User: A tryptophan lies on a strand of my target, among other aromatic side chains and beside proline-bearing loops. The protein is a DUF6881 domain-containing protein from Tenacibaculum maritimum, and the binder is a 90-residue helical minibinder.

Target: MNYYKAKWLTATKEDPFRMIFEIGSDRFETRKIEFFERGLYGYAYNELEFNGTGLGTVPVPPIKEINESPEFEVEEITKSEFEFLWTLLIKNNTPNATEEDNS

Starting binder: MSRAERRRRIFRLRIFRMRYLIGRAPEKEEQLRELKRILRRVGVFPFHKIYREARKEIQQNDDPETYRRLFEEFLDAMEEKYAEFVKAAQ

Folding the sequences together gives this model.
């Protein structure tokens, strides 16, 4: 698994200005968080989607190609950095996640 | 079914649902929201140029038939780009 953070430098108010994501060896997204203004966020994993965020339907391009665009800044992050934000935002704030014991 | 095959089915379903939505003649602000939603769910990085061009053109037009047609053209461009990804993966 590889982990990245991205800034969408040309994002408008209604776009996510930051994203973090996990990709598999096939470069498909497997977990994702999108960040919006005023502390709003969305996330996705497996078949679960929150606040309109979904896992991409094509492989993530090589980071060098993404960074050639003036619209984005993408860099690799550690698994620990990703897991910290995931635990903080999803495990601590997901209404349905706190009641997973039922399934 | 492979992850790639599942993601292809999801892409086609999302495009189909979006074409259905547009056929119900949504207001311009709803179309702009849906443009963003589908981009976020199919892939920001490979589709961002198509998205930005479509958003700009839709924002500049106040005629409902025109900005609805521009949204349809956006969906067509996404499908064309997606077909390129599928072909390159072979």
């Amino acid at each position: 698994m590889n982990y990245y953070k991205a800034k969408w430098l040309t994002a408008t108010k209604e776009d996510p200005f930051r994203m973090i994501f996990e990709i598999g060896s096939d470069r498909f997204e497997t977990r994702k968080i999108e960040f919006f203004e005023r502390g709003l966020y969305g996330y996705a994993y497996n078949e679960l989607e929150f606040n309109g965020t979904g896992l991409g339907t094509v492989p993530v391009p090589p980071i060098k190609e993404i960074n050639e665009s003036p619209e984005f800044e993408v860099e690799e992050i550690t698994k620990s950095e990703f897991e910290f934000l995931w635990t903080l935002l999803i495990k601590n704030n997901t209404p349905n996640a706190t009641e997973e014991d039922n399934s | 079914m492979s992850r790639a095959e599942r993601r292809r089915r999801i892409f086609r379903l999302r495009i189909f649902r979006m074409r259905y939505l547009i056929g119900r003649a949504p207001e311009k602000e709803e179309q702009l929201r849906e443009l963003k939603r589908i981009l976020r769910r199919v892939g920001v990085f490979p589709f961002h140029k198509i998205y930005r061009e479509a958003r700009k053109e839709i924002q500049q037009n106040d005629d409902p038939e025109t900005y609805r047609r521009l949204f349809e053209e956006f969906l067509d461009a996404m499908e064309e780009k997606y077909a390129e990804f599928v072909k390159a993966a072979q």

How are changes to the binder judged?

Reply: Each trial is compared with the parent, the best design up to that point. All structures and binding outcomes here are computed predictions, with no laboratory measurement behind them.

User: What does lysine in place of Arg7 do? This arginine in binder helix 1 touches target Phe28, Leu55 and Thr57, and hydrogen-bonds to the backbone of Glu29 and Gly56.

Reply: It underperforms in silico. Lysine keeps Phe28 and Thr57 but loses Leu55 and the hydrogen bonds, and binder Phe11 and Tyr82 leave target Thr57. Arginine's forked tip probably bridges backbone carbonyls more readily.

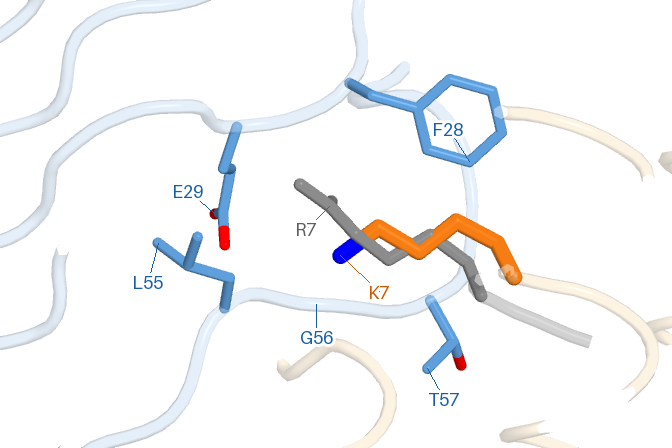
Lysine (orange) in place of Arg7 (gray), with target Phe28, Glu29, Leu55, Gly56 and Thr57 in blue. These views use one predicted model apiece and draw its polar contacts as dashes; the discussion ignores those that don't recur across predictions.

User: And methionine in place of Ile10, which rests against target Thr57 from the same helix?

Reply: The score is about level. Methionine finds no lasting partner, while binder Val42 picks up Thr57, so the isoleucine contact looks dispensable.

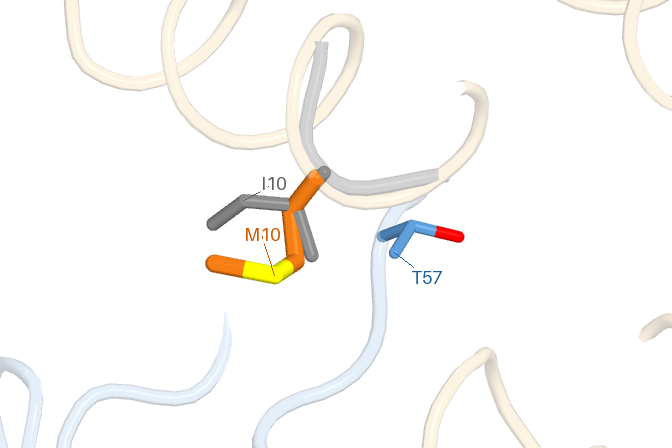
Methionine in place of Ile10, with target Thr57.

User: Ala4, also in helix 1, touches target Phe28. What about isoleucine in place of Ala4?

Reply: The calculation has no real preference. Isoleucine meets the same ring and reaches nothing new, which may be why its extra bulk earns nothing.

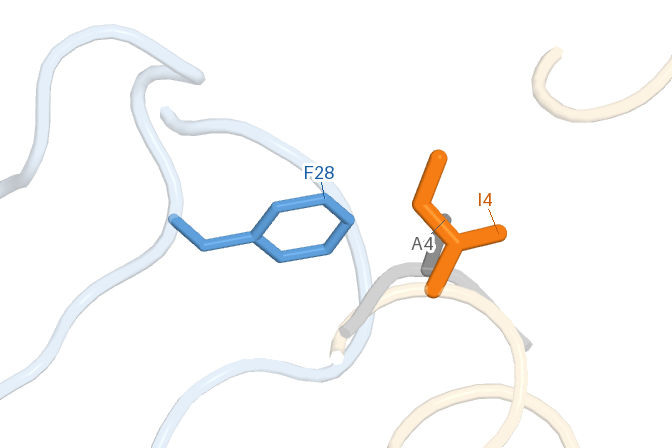
Isoleucine in place of Ala4, with target Phe28.

User: Phe45, in a binder loop, nestles among target Ala6, Met19, Phe21, Pro61, Ile66, Phe72 and Val74. How does lysine in place of Phe45 fare?

Reply: It is far inferior by the score, and the binder cannot be placed reliably. The pocket is hydrophobic, so losing the ring and offering a charge with no partner is probably very costly.

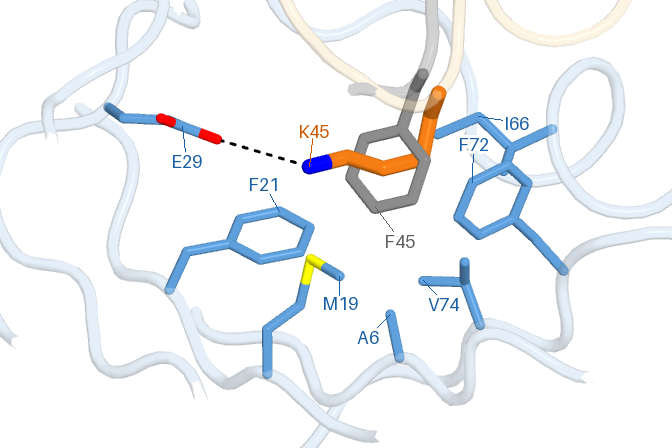
Lysine in place of Phe45, with target Ala6, Met19, Phe21, Glu29, Ile66, Phe72 and Val74.

User: What about glutamate in place of Arg7, the residue that bonds to the target backbone at Glu29 and Gly56?

Reply: The modelled interaction gets weaker. Glutamate touches Phe28 and Thr57, but cannot donate hydrogen bonds to carbonyls. Binder Arg3 takes over the bond to Glu29 and gives up its salt bridge with target Asp26, suggesting that a negative charge unsettles this acidic edge.

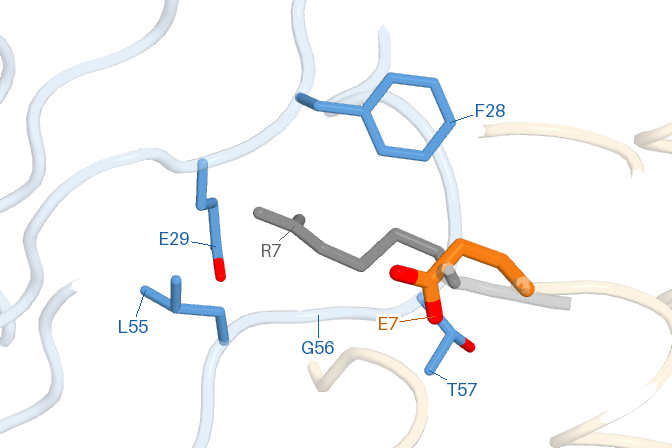
Glutamate in place of Arg7, with target Phe28, Glu29, Leu55, Gly56 and Thr57.

User: In binder helix 4, Phe85 leans on target Val58. What happens with leucine in place of Phe85?

Reply: This design outperforms the parent in silico and replaces it. Leucine lies against target Pro59 and Pro61. Binder Val42 gains a backbone-to-backbone hydrogen bond with target Val58, and binder Phe11 moves from Thr57 to Val58, although the salt bridge from binder Arg14 to target Glu49 goes. The smaller side chain may let this target loop settle closer.

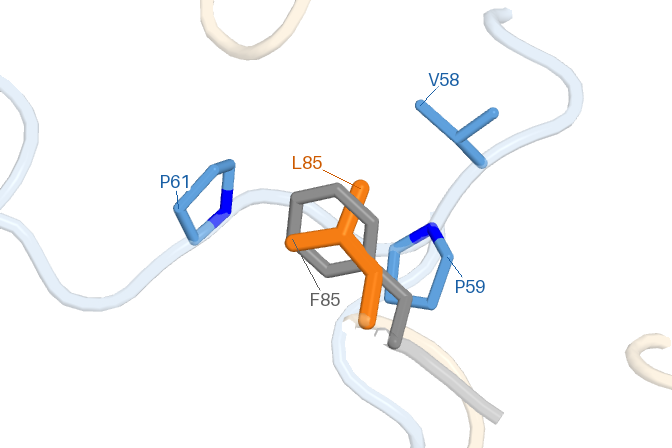
Leucine in place of Phe85, with the old binder laid onto the new pose and target Val58, Pro59 and Pro61 drawn.

User: Arg52 in binder helix 3 forms a salt bridge with target Glu71. Does lysine in place of Arg52 matter?

Reply: The modelled interaction is essentially unchanged. Lysine keeps the bridge and lies against Glu71, so either positive side chain seems adequate.

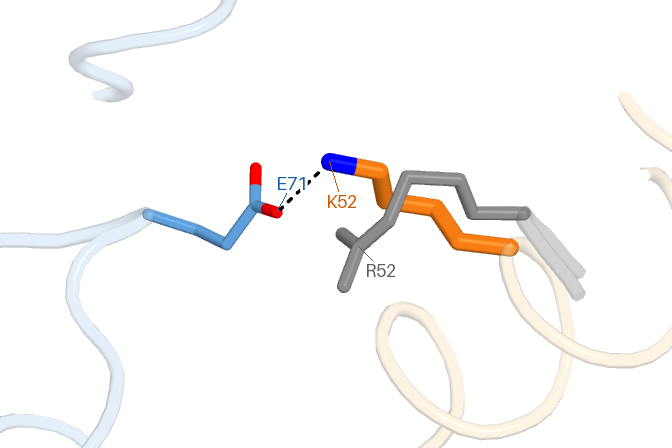
Lysine in place of Arg52, with target Glu71.

User: Arg7 holds its original target contacts in this parent. What does lysine in place of Arg7 do alongside Leu85?

Reply: Here it roughly ties in silico, and arginine stays. Lysine again loses target Leu55 and the backbone bonds, but the rest of the interface holds. The cost of this change apparently depends on the surrounding design, so those bonds are not always essential.

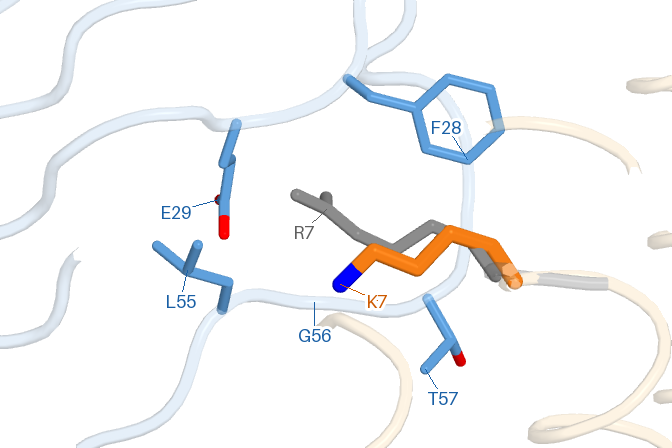
Lysine in place of Arg7 in the Leu85 parent, with target Phe28, Glu29, Leu55, Gly56 and Thr57.

User: And histidine in place of Arg7, at that same spot between target Phe28 and Gly56?

Reply: The calculation strongly disfavors it. Histidine keeps the same partners as lysine, but binder Phe11 loses target Val58 and binder Leu85 loses Pro59. Since lysine is tolerated in this parent, length and positive charge probably matter, and histidine is short and mostly neutral.

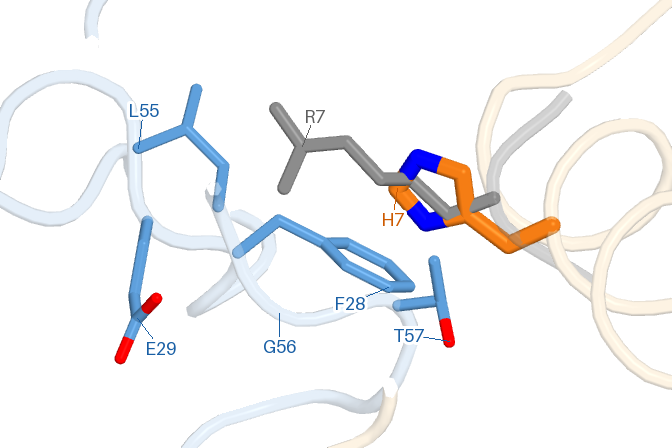
Histidine in place of Arg7, with target Phe28, Glu29, Leu55, Gly56 and Thr57.

User: Val86 in helix 4 only grazes target Pro59. What about threonine in place of Val86?

Reply: It is inferior by the score. Threonine makes no persistent target contact, and binder Val42 loses its backbone bond with target Val58. The effect is probably indirect, perhaps because a polar group disturbs how helix 4 sits.

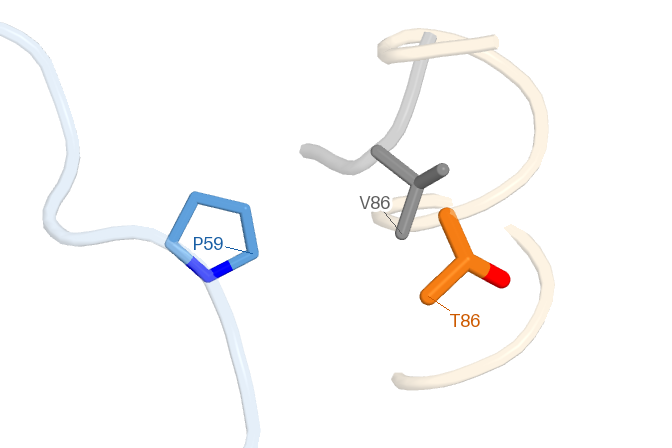
Threonine in place of Val86, with target Pro59.

User: Gly43, in the binder loop, just brushes target Val58. How does histidine in place of Gly43 do?

Reply: The modelled interaction gets much weaker. Histidine touches target Val58 and hydrogen-bonds to Glu29, yet neighboring Val42 loses its backbone bond with Val58. Glycine likely permits a close approach or a turn that the bulky ring prevents.

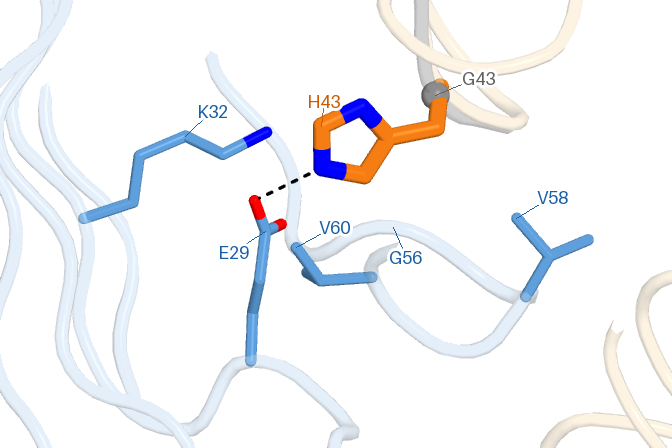
Histidine in place of Gly43, with target Glu29, Lys32, Gly56, Val58 and Val60.

User: In this parent, Arg40 of binder helix 2 hydrogen-bonds to the backbone of target Glu14. What comes of histidine in place of Arg40?

Reply: It underperforms in silico. Histidine meets target Trp8 and Pro16 and hydrogen-bonds to Glu34, while its backbone bonds to Gly54. However, binder Lys36 loses its salt bridge with target Asp15, and the Val42 backbone bond with target Val58 goes again. A long, positive side chain may suit this acidic patch better.

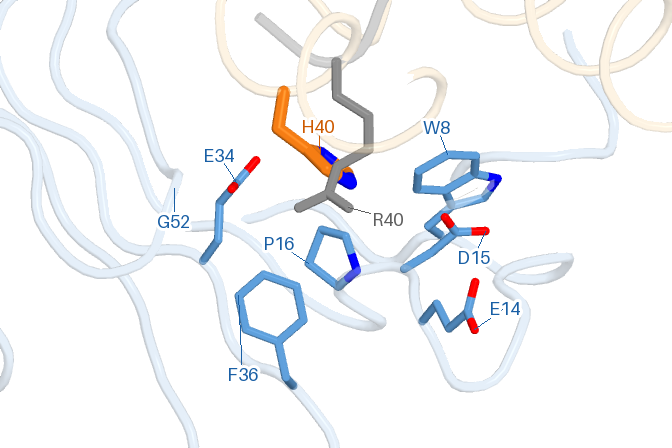
Histidine in place of Arg40, with target Trp8, Glu14, Asp15, Pro16, Glu34, Phe36 and Gly52.

User: Arg3 in helix 1 lies against target Phe28 and forms a salt bridge with Asp26. What about lysine in place of Arg3?

Reply: By the score it is far inferior. Lysine holds no stable contact, and binder Arg7 loses target Leu55 and Gly56. Charge alone seems insufficient here, as arginine's flat tip can both lie on a ring and pair with a carboxylate.

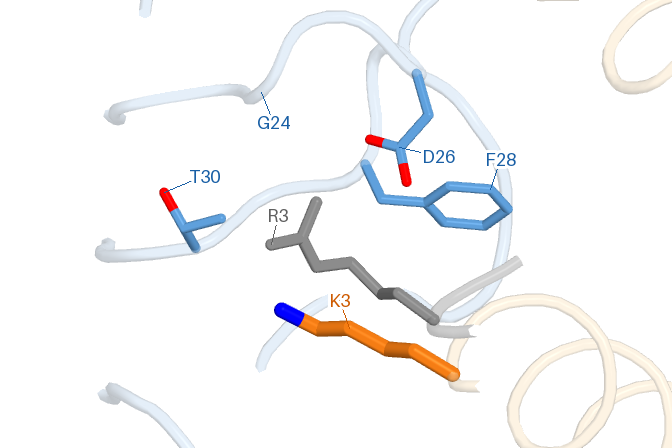
Lysine in place of Arg3, with target Gly24, Asp26, Phe28 and Thr30.

User: Ala89, near the end of helix 4, touches target Pro59. What does leucine in place of Ala89 do?

Reply: The calculation favors it, and it becomes the parent. Leucine keeps Pro59 and reaches target Arg27. Binder Tyr82 also gains Pro59, though binder Phe11 leaves target Val58. The longer nonpolar side chain probably covers surface that alanine leaves open.

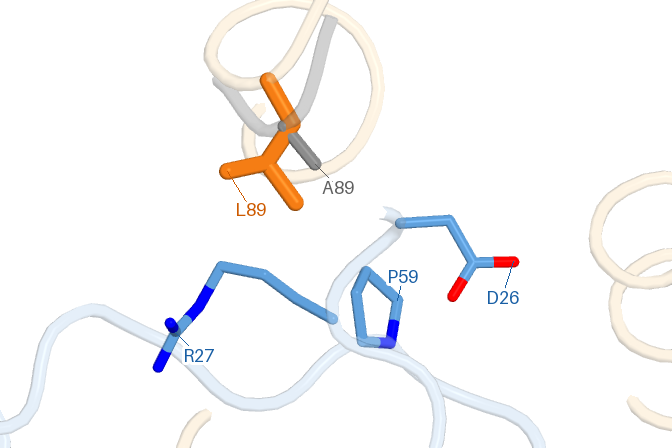
Leucine in place of Ala89, with target Asp26, Arg27 and Pro59.

User: And isoleucine in place of Leu85, which sits against target Pro59 and Pro61?

Reply: The two are about equal by the score, so leucine stays. Isoleucine shifts to Val58 and Pro59, and binder Tyr82 loses Pro59. Either medium-sized aliphatic residue seems to fit.

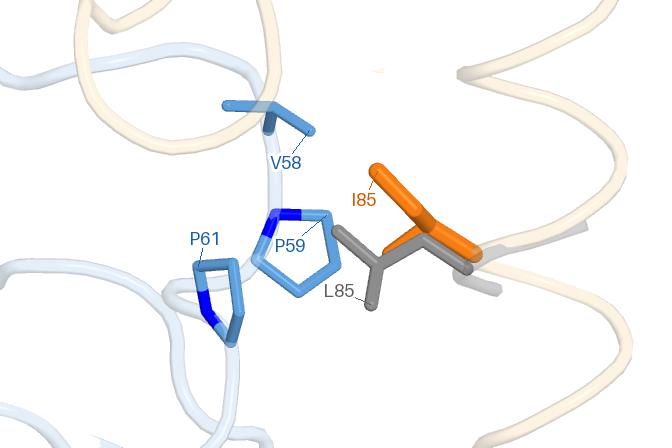
Isoleucine in place of Leu85, with target Val58, Pro59 and Pro61.

User: Val42 in helix 2 makes backbone-to-backbone hydrogen bonds with target Thr57 and Val58. What about alanine in place of Val42?

Reply: The modelled interaction gets stronger, and the change is kept. Alanine preserves those bonds. Binder Lys36 gains contact with target Asp15, and binder Arg40 a salt bridge with Glu34, but both also appear with Ile85 to no benefit, so the contacts do not explain the gain. Alanine may simply suit the helix end better.

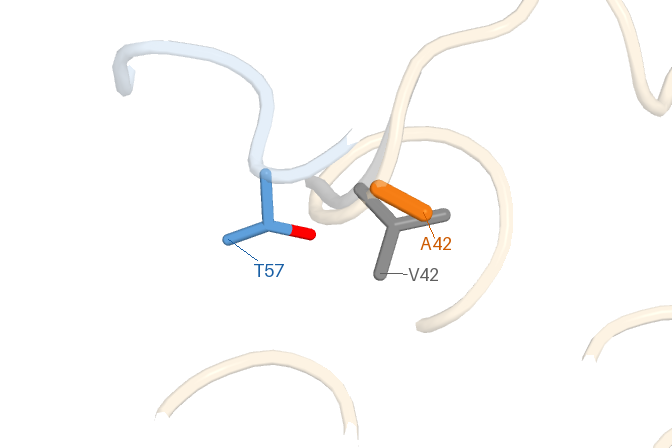
Alanine in place of Val42, with target Thr57.

User: Which design comes out best, and what does this target want?

Reply: The best carries Ala42, Leu85 and Leu89. It far outperforms the start in silico, with a confidently predicted interface.

Final binder: MSRAERRRRIFRLRIFRMRYLIGRAPEKEEQLRELKRILRRAGVFPFHKIYREARKEIQQNDDPETYRRLFEEFLDAMEEKYAELVKALQ

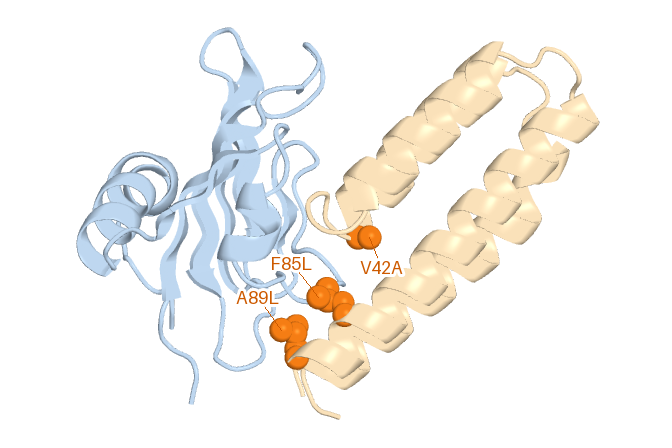
The final complex, with the target pale blue, the binder pale orange and the side chains that differ from the start as orange spheres.

The predictions favor a hydrophobic anchor, binder Phe45, in the pocket around target Met19, Phe21 and Phe72, though lysine is the only alternative tried. Beside it, binder Val44 and His48 cover target Trp8. They also favor small residues at binder positions 42 and 43, where the backbone meets target Thr57 and Val58, and aliphatic ones along the target's Pro59 and Pro61: leucine or isoleucine at binder position 85, leucine at 89, and valine over threonine at 86.

Around the acidic rim, they favor binder arginines: Arg3 at target Asp26 and Phe28, Arg7 at the backbone of Glu29 and Gly56, and Arg40 near Asp15 and Glu34. Lysine serves at binder position 52, and at 7 only in some settings, while positions 4 and 10 tolerate the changes tried. The calculation disfavors charge in the pocket, lysine at binder position 3, glutamate at 7, and histidine at 7, 40 or 43, even where it adds contacts.